# A helical minibinder against Cas2

An arginine projected from a strand of the target, the CRISPR-associated endoribonuclease Cas2 1 of *Chloroflexus aurantiacus*. Around it, the site took in a helix carrying both charged and nonpolar side chains, a loop with three consecutive prolines, and the C-terminal tail. The starting design, an 87-residue minibinder, met this surface with two helices. None of these binders was made or assayed, and all structures and binding effects were predicted.

Target sequence: MFYLISYDISVDQRRLKIAKLLEGYGQRVLESVFECDLELPAYRQLRQKLNRLIKDEEGDRLRIYRLCASCREQIEIIGDGPPPETSQDIYII

Starting design: SSAALRARLAKLEAAFEYNKQLFEYYSRQSKRLQKAIKTADVSSKSKRLKLKDYKQQAKVAKAKIVKRRRNMRILQALIREVKRLLQ

Predicted structure:
């Protein structure tokens, strides 16, 4: 399943930790936006780790958007950026 | 069968184009990050953490470049073999 993850984290150290975590699951497409193509077990693990890092009481905000296959194919990129994240890479052969 | 080989070729060529686009993007991103690192202001804790983030992103970009270049070489070899079988 394709997930778009966007966050707004006030504390610089925590924001860095979240970015580092997300690099293990997906592709950074904007300063605070990642695209992740994950099976459910990996998504649940990521969700748990994000829940432990987010401090709502300090104004942290994070959104996860789940995109269907047809919507994912219609992503438009304006300016420089990587193609949308995909699980269909060389190891699928 | 010829139809199965053509389907495999189409998948290999799509995978090659995807890896090429990522290679080119991360090559440009690596250049942008190295410029940001070279000109970084380290006068405050917040700015030093920003520099740390740039260095982390640069490390990721370099790893992506190496990975995508390797994948392109592998895919080119596979494409050549499938094309040979289709002659």
């Amino acid at each position: 399943m394709f997930y778009l993850i966007s966050y707004d984290i006030s504390v610089d150290q925590r924001r860095l930790k979240i970015a580092k975590l997300l690099e293990g699951y997906g592709q950074r497409v904007l300063e605070s936006v990642f695209e992740c193509d994950l099976e459910l077990p990996a998504y649940r693990q990521l969700r748990q780790k994000l829940n432990r890092l987010i401090k709502d009481e300090e104004g942290d905000r994070l959104r996860i958007y789940r995109l269907c296959a047809s919507c994912r194919e219609q992503i438009e990129i304006i300016g420089d950026g990587p193609p949308p994240e995909t699980s269909q890479d060389i190891y699928i052969i | 069968s010829s139809a199965a080989l053509r389907a495999r070729l189409a998948k290999l060529e799509a995978a090659f184009e995807y890896n090429k686009q990522l290679f080119e993007y991360y090559s440009r991103q690596s250049k942008r990050l190295q410029k940001a690192i070279k000109t970084a202001d380290v006068s405050s804790k917040s700015k030093r953490l920003k520099l740390k983030d740039y260095k982390q992103q640069a490390k990721v970009a370099k790893a992506k470049i190496v990975k995508r270049r390797r994948n392109m070489r592998i895919l080119q070899a596979l494409i050549r073999e499938v094309k040979r079988l289709l002659q």

## The proline loop and the strand arginine

The first mutant carried Y25R in binder helix 1, where the tyrosine had rested against target loop residues D80, G81 and P82. Predicted binding showed a large regression from the starting design. The binder could no longer be placed reliably on the target. Although an arginine might have paired with the aspartate, the glycine and proline probably needed a flat ring to cover them.

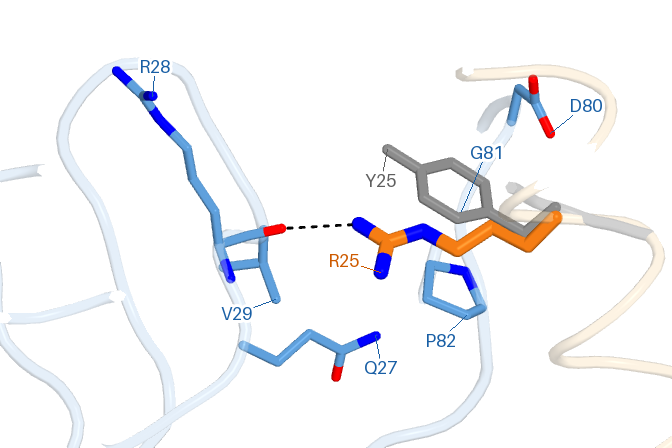
Y25R near target D80, G81 and P82, with the old side chain in gray, the new one in orange and target residues in blue. In every panel, a dashed line is a polar contact in that particular model; only those that persist from model to model count as bonds in the text.

In binder helix 2, D53W replaced an aspartate that touched target L16, formed a salt bridge with R28 and lay near the like-charged E31. This sequence was predicted to bind far more loosely. The tryptophan contacted target L16 and E31, but the bridge was gone, as were hydrogen bonds elsewhere to target Q27 and D12. Added bulk apparently could not replace a compact charge pair.

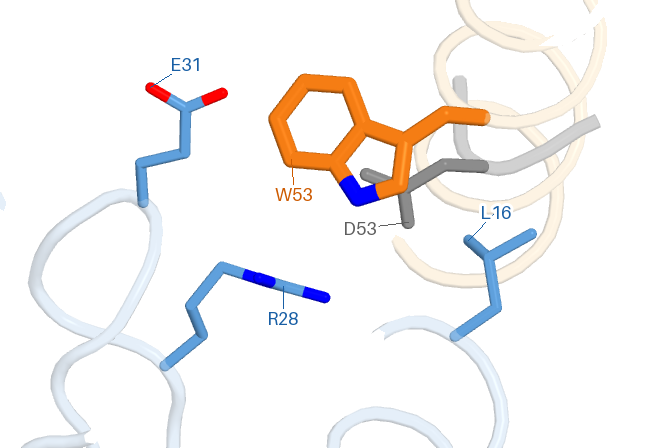
D53W beside target L16, R28 and E31.

Q21W, K52Y and Q57E together altered binder residues that had touched target P83, L16 and R28, respectively. The combination disfavored modelled binding. The tryptophan reached target I77, P82 and P83 and hydrogen-bonded to the backbone of G81, while the tyrosine stayed on L16. Binder E57 gained a salt bridge with target R28 as binder D53 lost its own. The acids may have competed, though no change was isolated.

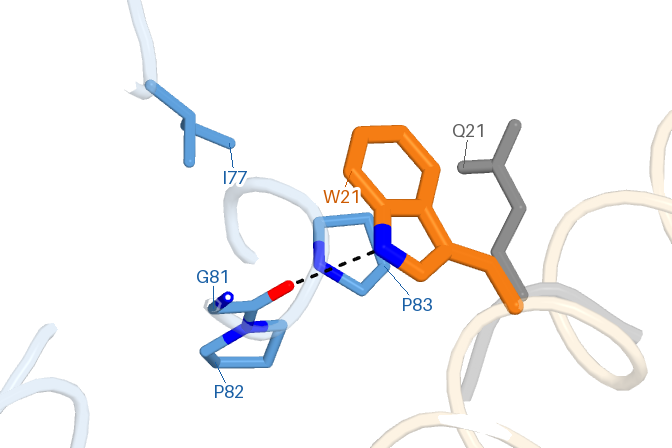
Q21W among target I77, G81, P82 and P83.

Q57R put a positive charge where the binder's glutamine had leaned on target R28. As far as predicted binding went, it was about neutral. The new arginine formed a salt bridge with target E31 but remained close to R28, so attraction and repulsion may have cancelled.

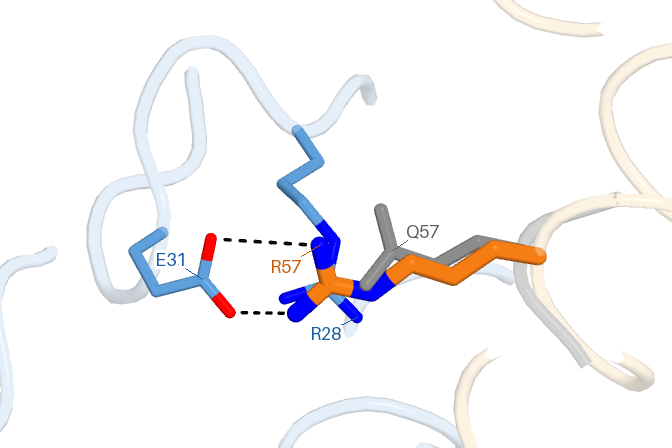
Q57R with target R28 and E31.

## Along binder helix 2

L75A shortened a leucine near the end of binder helix 2 that lay against I90 in the target's tail. The prediction showed essentially no change from the best design so far, still the starting one. The alanine only grazed target I93, while binder K11 and A15 picked up tail contacts. The tail seemed able to settle elsewhere and compensate.

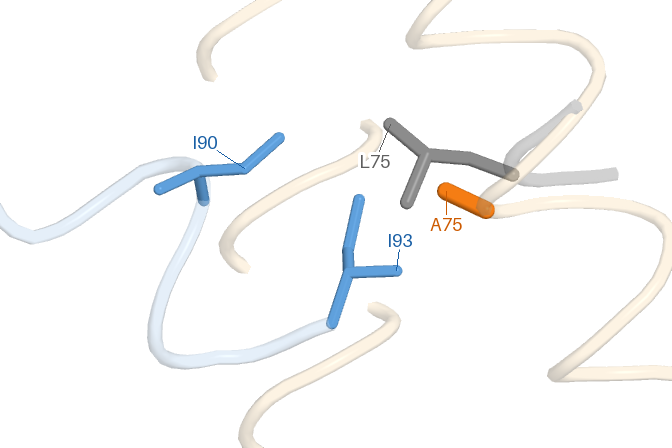
L75A near target I90 and I93.

The next mutant combined S46K, L49H and D53W. The binder's serine had hydrogen-bonded to target D12, the leucine had covered D12 and Q13, and the aspartate had touched L16 and paired with R28. Computed binding was far looser. The histidine hydrogen-bonded to target D12, the lysine found no lasting partner, and the tryptophan touched R28 without a salt bridge. Given its effect alone, D53W was the likeliest cause.

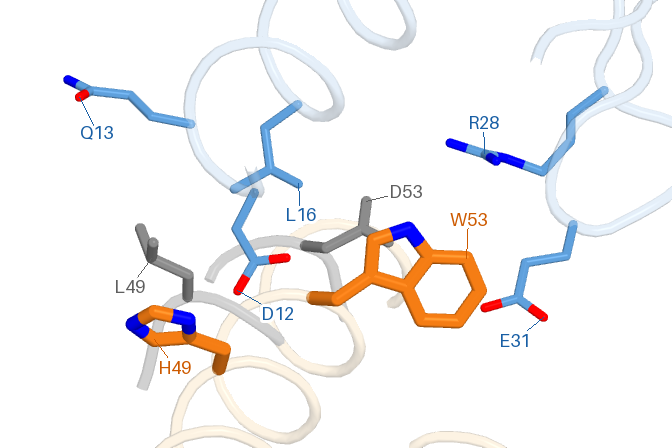
D53W and L49H facing target D12, Q13, L16, R28 and E31.

Q57D exchanged the binder glutamine resting on target R28 for a short acid. This change strongly disfavored predicted binding. The aspartate did form a salt bridge with that arginine, but binder S46 and L49 lost their contacts with target D12, and binder N19 lost its hydrogen bond to target D89. Making the new pair may have pulled the binder out of position.

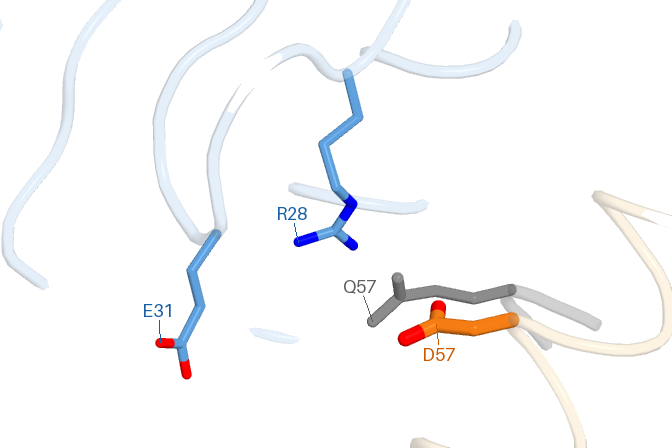
Q57D beside target R28 and E31.

V42T, L49R and D53E changed a binder loop valine with no stable target contact, the leucine over target D12 and Q13, and the aspartate paired with target R28. For modelled binding, the set was detrimental. The new arginine formed a salt bridge with target D12. The glutamate paired with target R15 instead of R28 and sat near the acidic D12 and E31, suggesting that length mattered at binder position 53 as well as charge, though the other changes could have contributed.

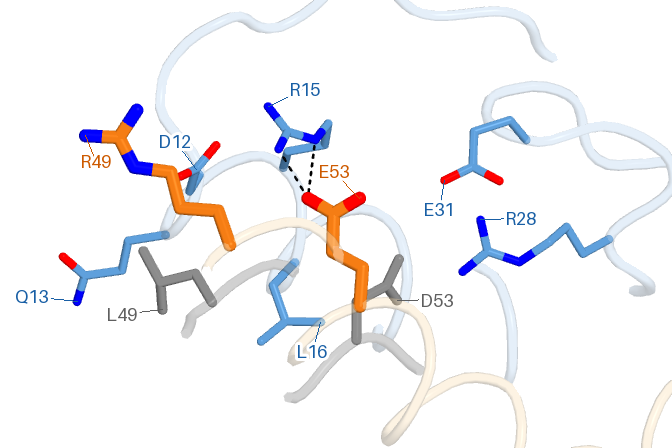
D53E and L49R among target D12, R15, R28 and E31.

L49Y placed an aromatic ring where the binder's leucine had met D12 and Q13 on the target helix. It was a predicted improvement on the best design so far and was carried forward. The tyrosine touched the same residues, so no new partner explained the gain. Its broader face may simply have covered them better.

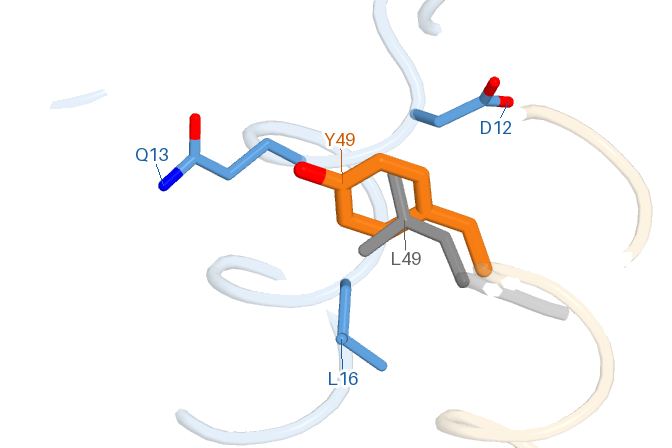
L49Y against target D12, Q13 and L16.

## Binder helix 1 against the target loop

With L49Y in place, Y25W enlarged the binder ring lying over target D80, G81 and P82. The sequence was expected to bind about as tightly as before. Tryptophan kept the same contacts, consistent with this patch accepting a flat aromatic face but offering little reward for a larger one.

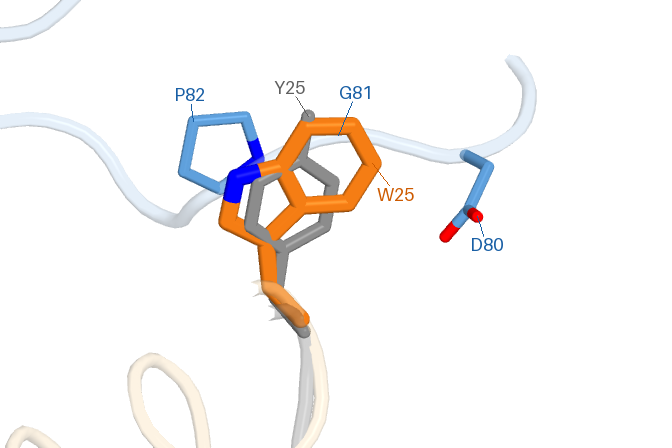
Y25W over target D80, G81 and P82.

L22N substituted a polar amide for the binder leucine next to target P83. Its influence on computed binding was roughly neutral. The asparagine still touched the proline, which suggested that this contact did not require a strongly hydrophobic side chain.

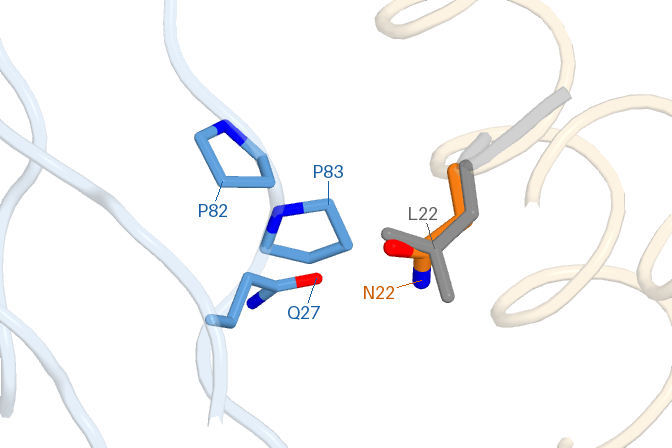
L22N near target Q27, P82 and P83.

R32K kept the positive charge of a binder residue that formed a salt bridge with target D80. In terms of predicted binding, it was about neutral. The lysine held no consistent contact, while binder R8 and K11 reached target I93. The lost bridge may have been dispensable because the binder's own R28 also paired with target D80.

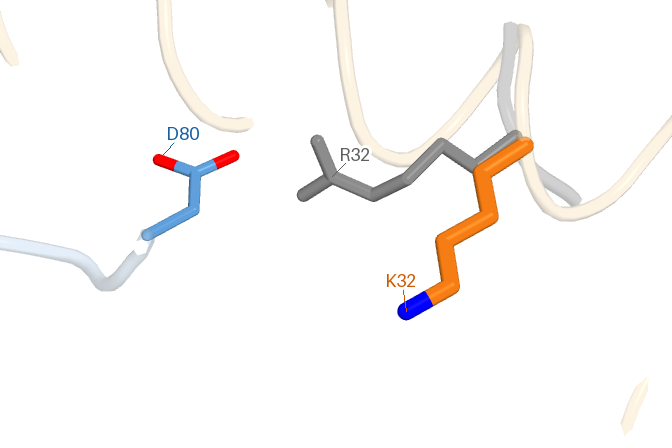
R32K with target D80.

## The target helix and its neighbors

S46H replaced a serine in binder helix 2 that by now only brushed target D12. Modelled binding showed no real change from the best design so far. The histidine lay against that aspartate and hydrogen-bonded to it, but the salt bridge from binder K50 to target E31 disappeared and tail contacts shifted. Gains and losses may have balanced.

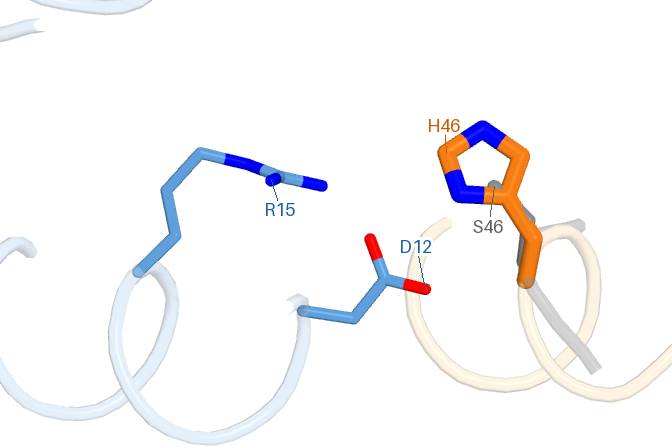
S46H beside target D12 and R15.

Y25N, D53Y and Q57D together replaced the binder's ring on target D80, G81 and P82 and its aspartate and glutamine at target R28. This sequence was predicted to bind far more loosely. No dependable arrangement of the complex emerged, so new contacts could not be read. The result agreed with earlier losses at these positions, without showing each change's share.

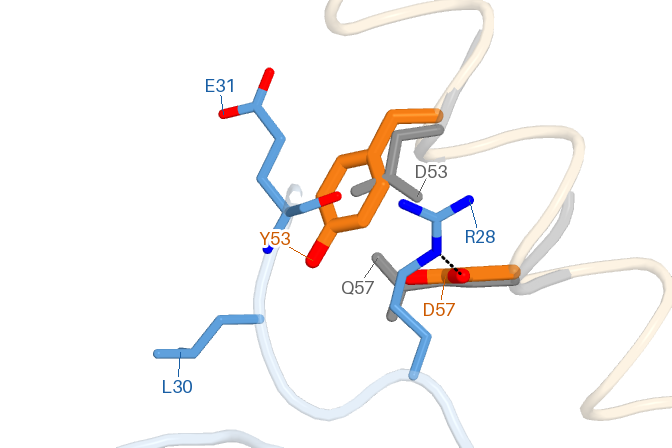
D53Y and Q57D near target R28, L30 and E31, with the old binder laid onto the new pose.

K50Y removed the binder lysine that paired with target E31. The change had little influence on predicted binding. The tyrosine instead rested against target R15 and hydrogen-bonded to it, apparently an even trade for the salt bridge.

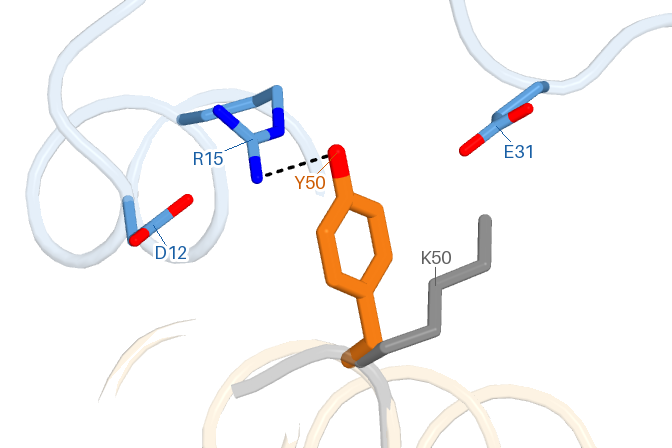
K50Y among target D12, R15 and E31.

N19A, Y25F and K50D altered the binder's hydrogen-bond partner for target D89, its ring on the proline loop and its lysine at target E31. For computed binding, they were jointly detrimental. Phenylalanine preserved the loop contacts, but the alanine had no steady partner and the aspartate scarcely reached target R15. Losing polar contacts without replacement was a plausible cause, although a role for the missing tyrosine hydroxyl could not be excluded.

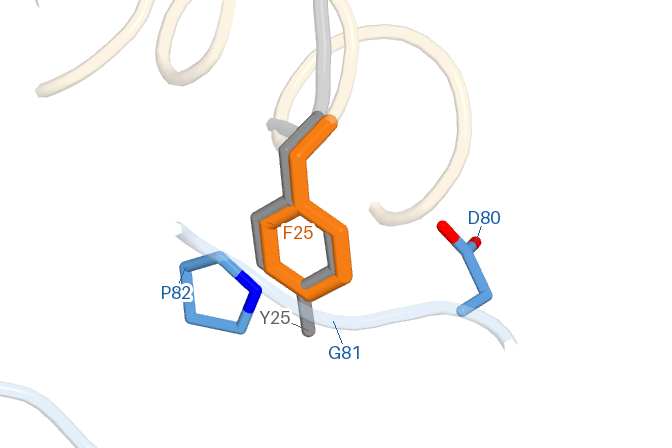
Y25F over target D80, G81 and P82.

A15L, S46T and Q56F came together. Binder A15 in helix 1 had touched target I90, while in helix 2 the serine had grazed target D12 and the glutamine had met target K20. The mutant was a slight predicted improvement on the best design so far, and all three changes were kept alongside L49Y. The phenylalanine spread across target K20 and E23, the threonine hydrogen-bonded to D12, and the leucine lightly touched Q88 and D89. A ring can cover the carbon stems of charged side chains, which may have helped, but no single change could be credited.

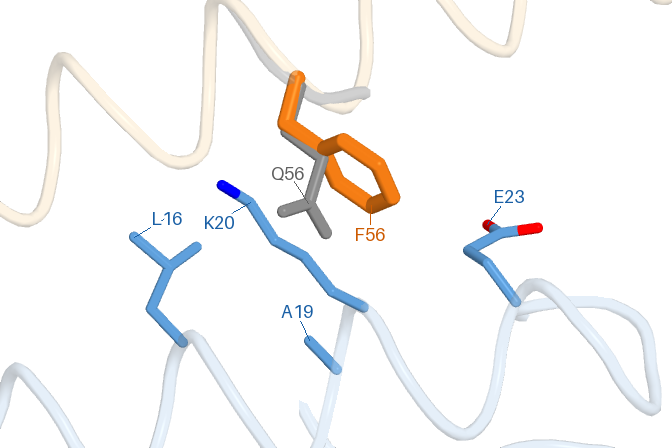
Q56F against target L16, A19, K20 and E23.

## From the prolines toward the tail

Y18N put a small amide in place of a tyrosine in binder helix 1 that rested on target P83. The sequence was predicted to bind more tightly and became the best design so far. The asparagine hydrogen-bonded to the backbone of target P84 and touched T86. Binder L15 also reached target T86, and target E85 gained a contact with binder L22 and a salt bridge with binder K64. The smaller side chain probably let this stretch of the loop settle against the helices.

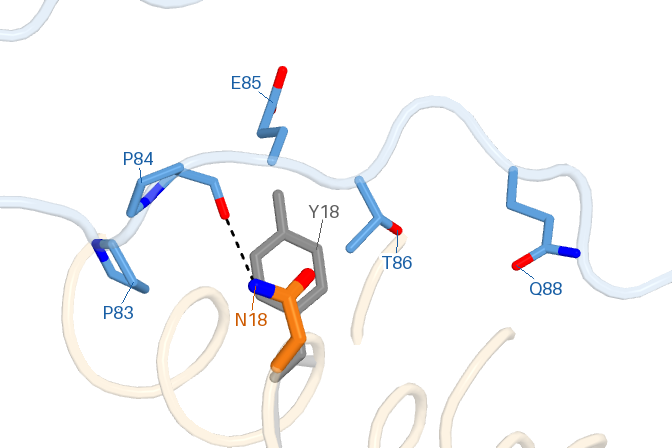
Y18N beside target P83, P84, E85 and T86.

K20R, L22H and K52L changed a binder lysine with no regular target contact, the leucine against target P83 and E85, and the lysine on target L16. Together they had a roughly neutral influence on modelled binding and were not kept. The histidine added hydrogen bonds to target Q27 and the backbone of P83, the new leucine stayed on L16, and the arginine remained unengaged. Loss of the bridge from binder K64 to target E85 may have offset the gains.

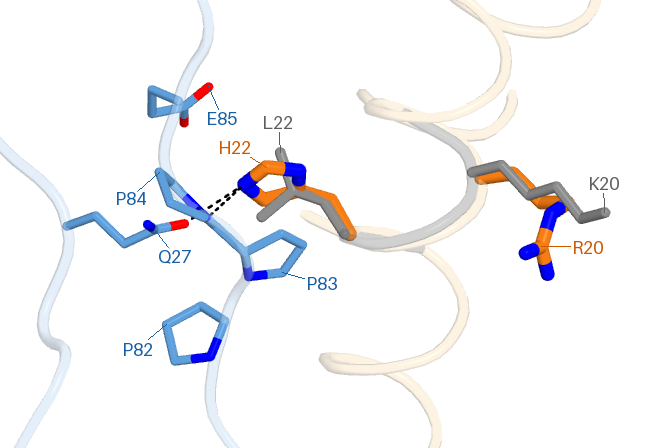
L22H and K20R, shown with target Q27, P83, P84 and E85.

## The whole interface

The best design overall carried A15L, Y18N, S46T, L49Y and Q56F. It was predicted to bind far better than the starting design, and its interface was modelled with confidence.

Final design: SSAALRARLAKLEALFENNKQLFEYYSRQSKRLQKAIKTADVSSKTKRYKLKDYKFQAKVAKAKIVKRRRNMRILQALIREVKRLLQ

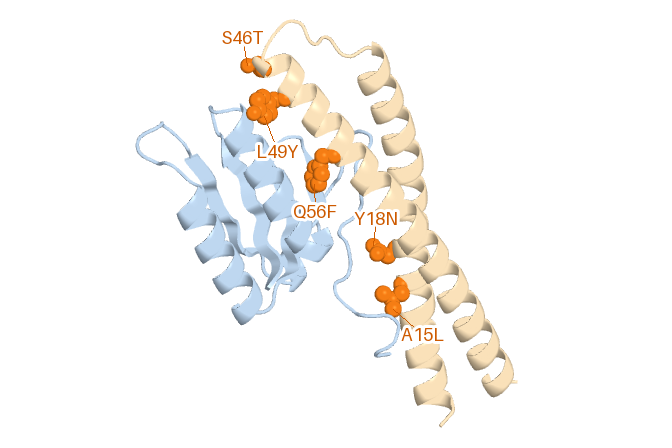
The final complex, with the target in pale blue, the binder in pale orange and side chains that differ from the start as orange spheres.

The predictions favored a binder anchored by a tyrosine or tryptophan at position 25, over target D80, G81 and P82, and an aspartate at position 53, paired with target R28. They also favored tyrosine at binder position 49, against target D12 and Q13, and asparagine at binder position 18, within reach of the loop backbone. Binder L15, T46 and F56 helped slightly as a group. Binder positions 22, 32, 46, 50 and 75 tolerated the single substitutions tried.

The changes to avoid, by these predictions, were a nonaromatic polar residue at binder position 25, a longer or bulkier one at 53, and an acid at 57, where glutamine or arginine served about equally. A new salt bridge did not by itself improve predicted binding. The favored side chains fitted their own patch while leaving the anchors on the target's loop and strand in place.